Shaping a minibinder against QueH

How does a small protein grip a surface where oily side chains lie among charged ones? Covering nonpolar groups is favorable, but taking water away from a charge is costly unless a partner replaces it. This is the problem posed by a largely helical site on our target, the bacterial epoxyqueuosine reductase QueH.

The target sequence: MKILVHICCAPCAVYPFYKLKHDFEEVMGFWYNPNIHPFLEYQRRLEAVKVWAEKEEMRVIYRDEYDIKKFLRQVVYRESQRCLFCYYERLEKTAIFARRGKFDYFSSTLFLSPHQDQELLKTVIEAISKEYGVKPYLERIEGGWRKGIELSKKMKLYRQEYCGCIYSEEERYRKKYQEKRNR

The starting binder, 66 residues long: QKKAGKLSAKVIKEIASYLKSFFSGGFPDDITSRFLIILLRNMSPDDYEKVKKEAGVSLDEFLSLQ

Computed backbone of the complex, before any changes:
């Protein structure tokens, strides 16, 4: 059996890919993250995935696409629900590639992080699974957050400070700025 | 649509809020339309009715134009 796994970042991939090798004959990664801002952060996260994939001899399909205009236009006046679109876009592309490549399953490292809206992610992947006829696989990914952090630190992988989009960047650094003002 | 509704109230409100913004925002677009259609067409009838009620917009007409 074959699985295609969307990779949101290198630290989130380490533990799930290690475990999935025991369940599948073929585990392949999929890079598609057009909404990591700014462009230099996008490049840094992509390079970290390339470094990780080389070290682990992991095959990864790279969709090297950065599209700030589409994202901003899609979420104008609905920025509070932006993650719904961002999850959809990445999971849909993954399912399309999984179907074309005749993978039995698809998933995402987004399911690793407690900082992602897991309820919303499950809703989106289930709708996409029905639409494209590709099965989701969430076992082994859920519950590995702490182990993934430990392994990524040992591998000295780049560890990002915010989810990815420019709104999450503002939220993170506005909080840090406020904390400094209050000291 | 063949299964009983299982979406939480939180998820229903998230989808409904996106729909409200889409119908009231004044610039429909193909990407948002496709995204919303995939979500709506693949939920249970019970969840669909809850989203329709929460959003307060004509979803049946929207879907029929596809």

All structures here are computed, and their consequences for binding are estimates that no experiment has checked. Each candidate adds mutations to the baseline, the best design so far. Residues numbered up to 66 are the binder's in what follows, and higher numbers are the target's.

1. We begin with I15L+L39V. Ile15, in the binder's first helix, grazes target Leu84 and Thr123, while Leu39, in the second, rests against Leu84. The candidate underperforms badly in silico and is dropped. No reliable bound arrangement emerges, so contacts cannot explain the loss. Even conservative swaps alter shape, and these may disturb how the helices fit together.

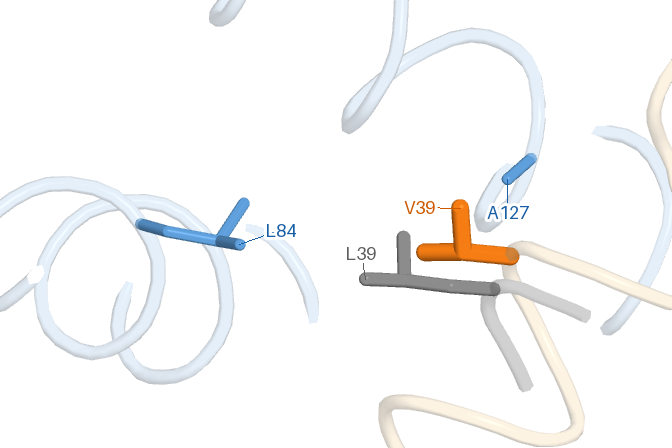
L39V near target Leu84 and Ala127, with the old side chain in gray, the new one in orange and target residues in blue. These views use one predicted model apiece and draw its polar contacts as dashes; the description keeps to bonds found in a majority of the models.

2. Next comes F35M+A55S. Phe35, in the second helix, lies against target Leu84, Phe85 and Tyr88; Ala55, in the third, has no lasting contact. Predicted affinity increases, and this becomes the baseline. Met35 keeps the same partners and Ser55 stays off the interface, although Ser21 loses its hydrogen bond to Arg78 and Ile31 its contact with Gln74. Flexible methionine may fit this hydrophobic patch more comfortably than a rigid ring, but neither mutation is tested alone.

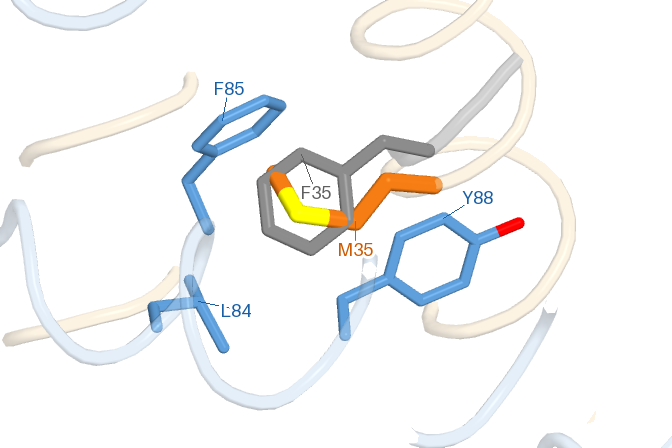
F35M beside target Leu84, Phe85 and Tyr88.

3. Consider S8A+S17L. Ser8, in a loop, hydrogen-bonds to target Glu119, and Ser17, in the first helix, touches Gln81. The pair is predicted to be harmless but no help, so the baseline stands. Ala8 only brushes Glu119, while Leu17 still meets Gln81. Perhaps the hydrogen bond is worth little, or the leucine offsets its loss.

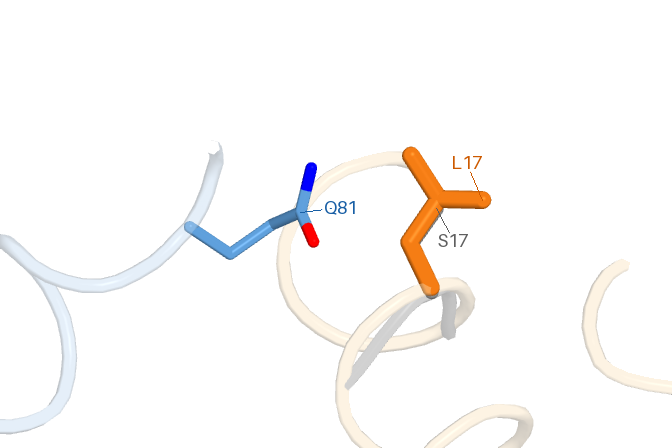
S17L beside target Gln81.

4. Now take Y18S+F27Y+R34N+R41E. Tyr18, in the first helix, hydrogen-bonds to target Arg78 and the Gln74 backbone, and leans on Arg78, Gln81, Leu84 and Phe85. Loop residue Phe27 touches Val76, while the second helix's Arg34 and Arg41 form salt bridges with Glu92 and Glu131, respectively. The modelled interface deteriorates, and we keep the baseline. Ser18, Tyr27 and Asn34 make only glancing contacts, and Glu41 puts negative charge beside Glu131. Lost packing and charge pairing probably outweigh a new Ser21 hydrogen bond to Gln81.

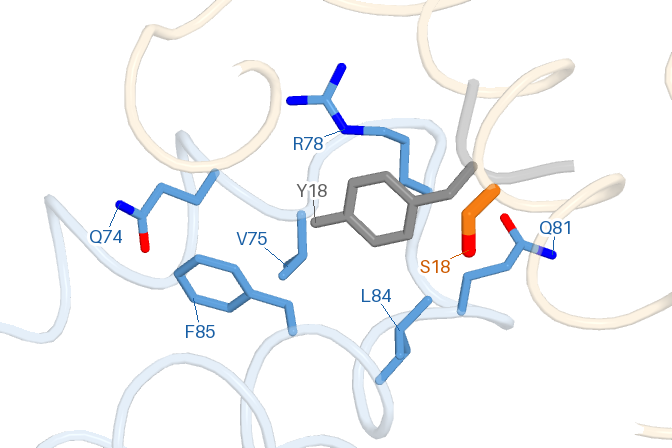
Y18S among target Gln74, Arg78, Gln81, Leu84 and Phe85.

5. Y18M+N42H replaces the same tyrosine, along with Asn42, which sits in the second helix against target Ala127 and Lys130 and hydrogen-bonds to Glu131. This candidate outperforms the baseline in silico and takes its place. Met18 gives up the tyrosine's hydrogen bonds but still covers Arg78, Gln81 and Leu84. His42 retains the asparagine's interactions and also lies against Glu131. Elsewhere, Glu14 trades its proximity to Asp117 for contact with Leu120, the Phe27 backbone bonds to Arg78, and Met35 loses Phe85. The gain could reflect either mutation or this wider resettling.

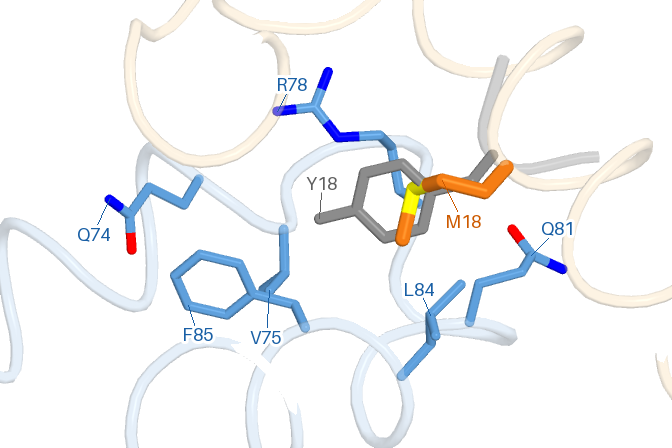
Y18M among target Gln74, Arg78, Gln81, Leu84 and Phe85.

6. S8Y+E14L+M18T+H42W changes both new residues, the serine bonded to target Glu119, and Glu14, which touches Gln81, Leu84 and Leu120 from the first helix. Predicted affinity decreases sharply, and nothing is kept. Thr18 scarcely reaches the target, Leu14 drops Leu84, and Tyr8 and Trp42 make contact without their predecessors' hydrogen bonds. Arg78 also loses its bond to the Phe27 backbone and a salt bridge with Asp29. These losses plausibly add up.

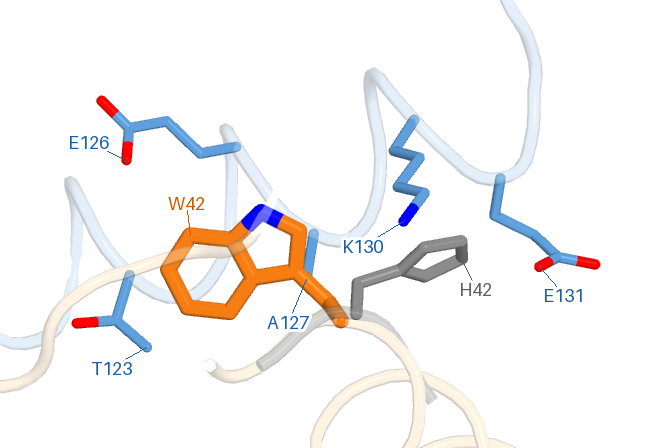
H42W near target Thr123, Ala127, Lys130 and Glu131.

7. In E14D+F22M, both sites lie in the first helix: Glu14 against target Gln81, Leu84 and Leu120, and Phe22 just within reach of Arg78. The combination is expected to reduce affinity, so we leave it behind. Met22 remains marginal, whereas Asp14 loses the packing and sits near negatively charged Asp117. Shortening the acid seems to exchange useful contact for repulsion.

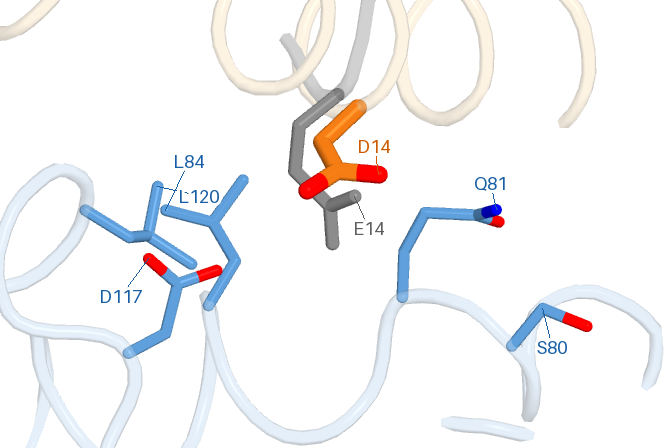
E14D near target Gln81, Leu84, Asp117 and Leu120.

8. We turn to V11R+H42Y. Val11, in the first helix, nestles among target Glu119, Leu120 and Thr123, and His42 meets Ala127, Lys130 and Glu131. The modelled interface deteriorates greatly, and the baseline holds. Tyr42 preserves the histidine's contacts, including the hydrogen bond. Arg11 leaves Glu119 and Thr123 and pairs with Asp117, which loses its salt bridge to Lys10. Binder residues Glu14 and Ser17 lose contacts too, suggesting that arginine crowds a space suited to valine.

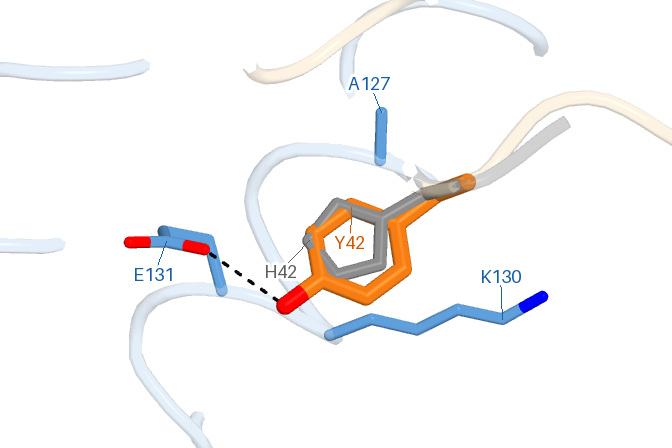
H42Y beside target Ala127, Lys130 and Glu131.

9. F27N+I31D+T32I+I38V spans the second helix and the loop before it. Phe27 bonds through its backbone to target Arg78, Ile31 touches Phe85, Thr32 skims Gln74, Arg78 and Phe85, and Ile38 meets Tyr88, Ala127 and Glu131. The modelled interface improves, and all these mutations enter the baseline. Asn27 adds hydrogen bonds to the backbone of Arg73 and Val76. Asp31 forms a salt bridge with Lys70 and a hydrogen bond with Gln74 while still touching Phe85. Ile32 settles against Arg78 and Phe85, Val38 keeps the same neighbors, and Met35 regains Phe85. Better polar pairing and fuller packing likely outweigh the loss of Asp29's salt bridge to Arg78.

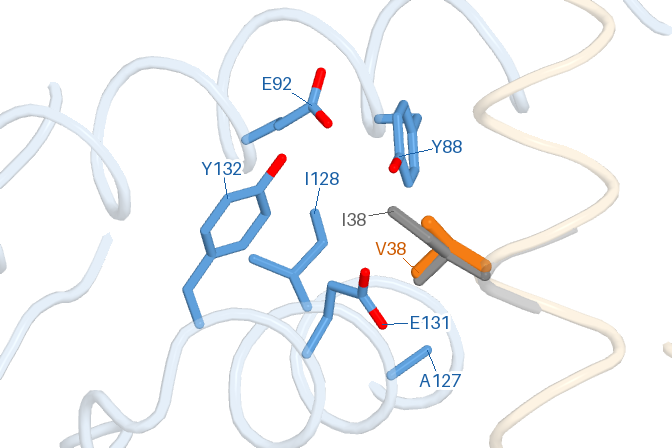
I38V among target Tyr88, Ala127 and Glu131.

10. With S8N+E14L+D29E+R41N, we alter Ser8, bonded to target Glu119; Glu14, against Gln81 and Leu120; loop residue Asp29, against Gln74; and Arg41, paired with Glu131. The set is predicted to be very harmful and is discarded. Asn8 touches Glu119 without bonding, Leu14 swaps Leu120 for Leu84, Glu29 hardly reaches Gln74, and Asn41 has no stable partner. The missing salt bridge is a reasonable suspect, though the others may contribute.

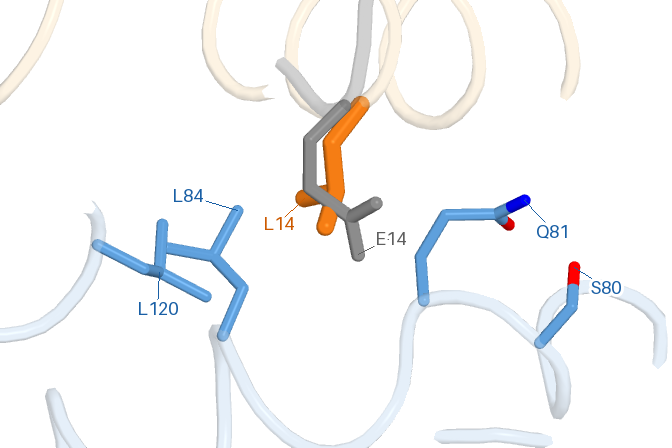
E14L near target Ser80, Gln81, Leu84 and Leu120.

11. S8A+D29P stays within the loops, where Ser8 bonds to target Glu119 and Asp29 touches Gln74. Predicted affinity decreases, leaving the baseline in place. Ala8 again loses the hydrogen bond, and Pro29 contacts both Gln74 and Arg78. Since S8A is tolerated alongside S17L, suspicion falls on proline, whose ring may restrict the loop unfavorably.

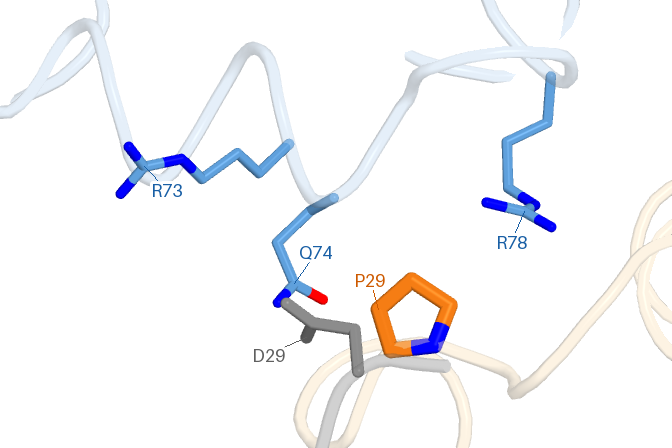
D29P beside target Arg73, Gln74 and Arg78.

12. K10F+D29N revisits the aspartate beside target Gln74 and replaces Lys10, which forms salt bridges from the first helix to Asp117 and Glu119. Predicted affinity is essentially unchanged, and the mutations are not adopted. Phe10 lies against Asp117 and Leu120, Asn29 keeps Gln74, and Met18 slips off Leu84. New nonpolar contact may compensate for the salt bridges, which often contribute little when exposed to water.

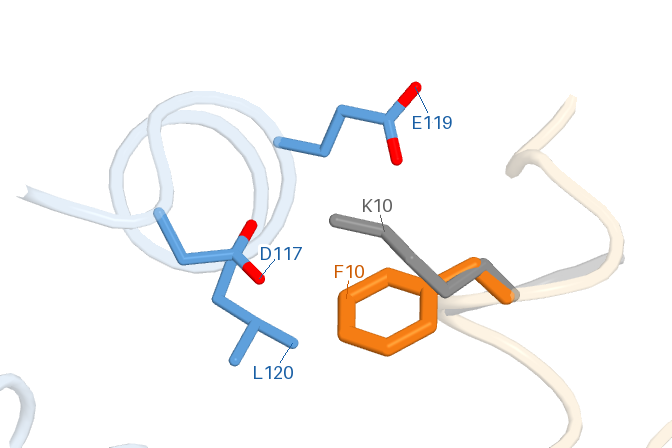
K10F beside target Asp117, Glu119 and Leu120.

13. Next is S8R+M18N+F22I+M35E. Ser8 bonds to target Glu119 and Phe22 grazes Arg78; Met18 covers Arg78, Gln81 and Leu84, and Met35 covers Leu84, Phe85 and Tyr88. In silico, the candidate underperforms by a wide margin and is set aside. Arg8 disengages, Ile22 stays peripheral, and Asn18 touches only Phe85. Glu35 retains Tyr88 but approaches the like charge of Glu89. Putting polar groups over the hydrophobic patch is probably the main cost.

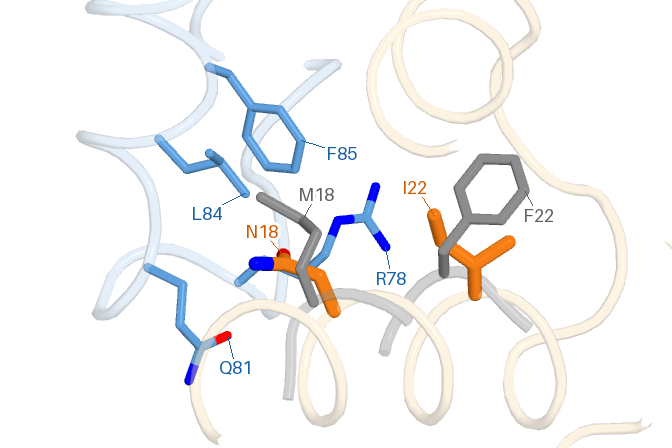
M18N+F22I near target Arg78, Gln81, Leu84 and Phe85.

14. In S8V+I32T, the serine bonded to target Glu119 becomes valine, and Ile32, against Arg78 and Phe85, returns to threonine. This is expected to reduce affinity, so the baseline remains. Val8 touches Glu119 without a hydrogen bond, and Thr32 keeps only Phe85, which gains contact with Met18 but loses Asp31. The result fits a preference for the larger nonpolar residue at position 32, without isolating it.

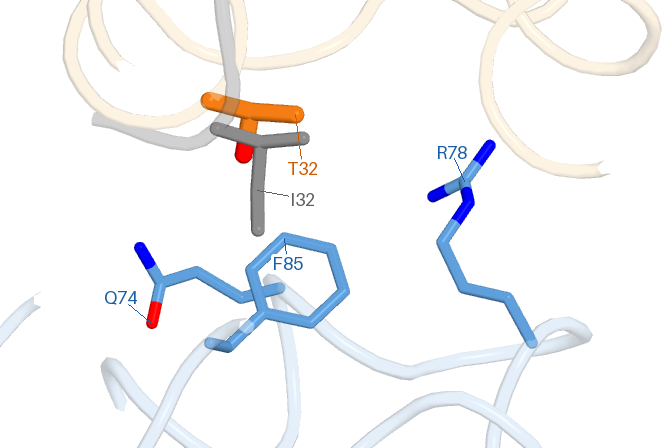
I32T beside target Gln74, Arg78 and Phe85.

15. M18K+L39R changes residues that both touch target Leu84, with Met18 also meeting Arg78 and Gln81. Predicted affinity decreases steeply, and neither mutation is retained. The binder finds no dependable placement, leaving no new contacts to interpret. One possibility is that positive charges are costly to bury against Leu84, especially near Arg78.

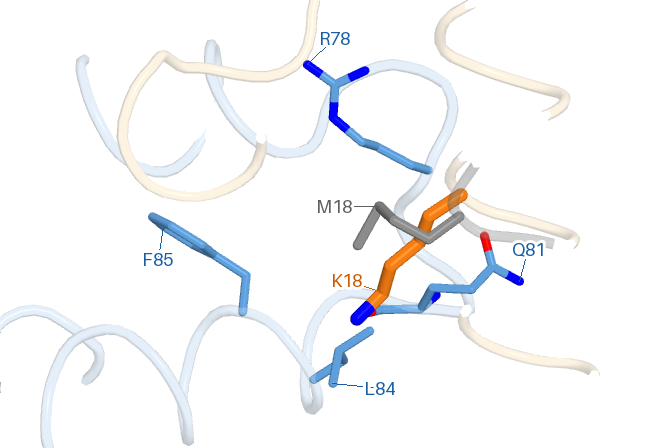
M18K laid onto the earlier design's pose, near target Arg78, Gln81, Leu84 and Phe85.

The best design overall is candidate 9, which accumulates Y18M+F27N+I31D+T32I+F35M+I38V+N42H+A55S. It far outperforms the starting binder in silico, and its interface is predicted with confidence.

Its sequence: QKKAGKLSAKVIKEIASMLKSFFSGGNPDDDISRMLIVLLRHMSPDDYEKVKKESGVSLDEFLSLQ

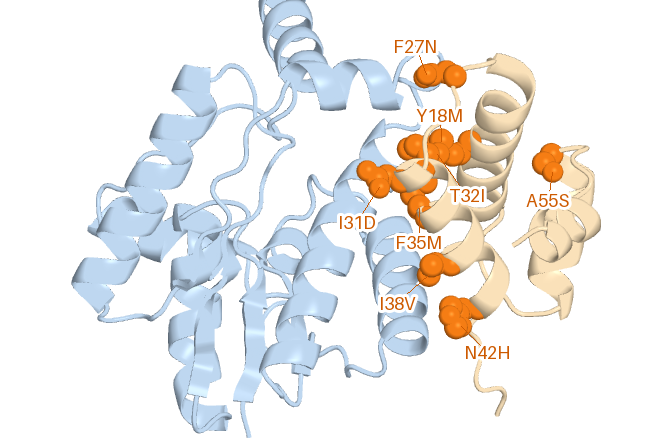
The whole final complex, with the target in pale blue, the binder in pale orange and side chains that differ from the start as orange spheres.

So what does QueH want from a binder? The predictions favor a nonpolar center over target Leu84, Phe85 and Tyr88: flexible methionines at binder positions 18 and 35, supported by Ile32, Val38 and Leu39. A compact Val11 suits the neighboring surface at Leu120 and Thr123.

Around that center, they favor matched polar groups: Asn27 for the target's loop backbone, Asp31 for Lys70 and Gln74, Arg34 for Glu92, and Arg41 and His42 for Glu131. Glutamate fares best of the residues tried at position 14, while positions 10 and 17 appear more forgiving.

Because the mutations always come in groups, each individual preference is an inference. With that caution, the predictions argue against short polar or charged residues at positions 18, 35 and 39, arginine at 11, proline at 29, and giving up the arginines that face the target's glutamates. Even conservative changes to Ile15 and Leu39 deserve care.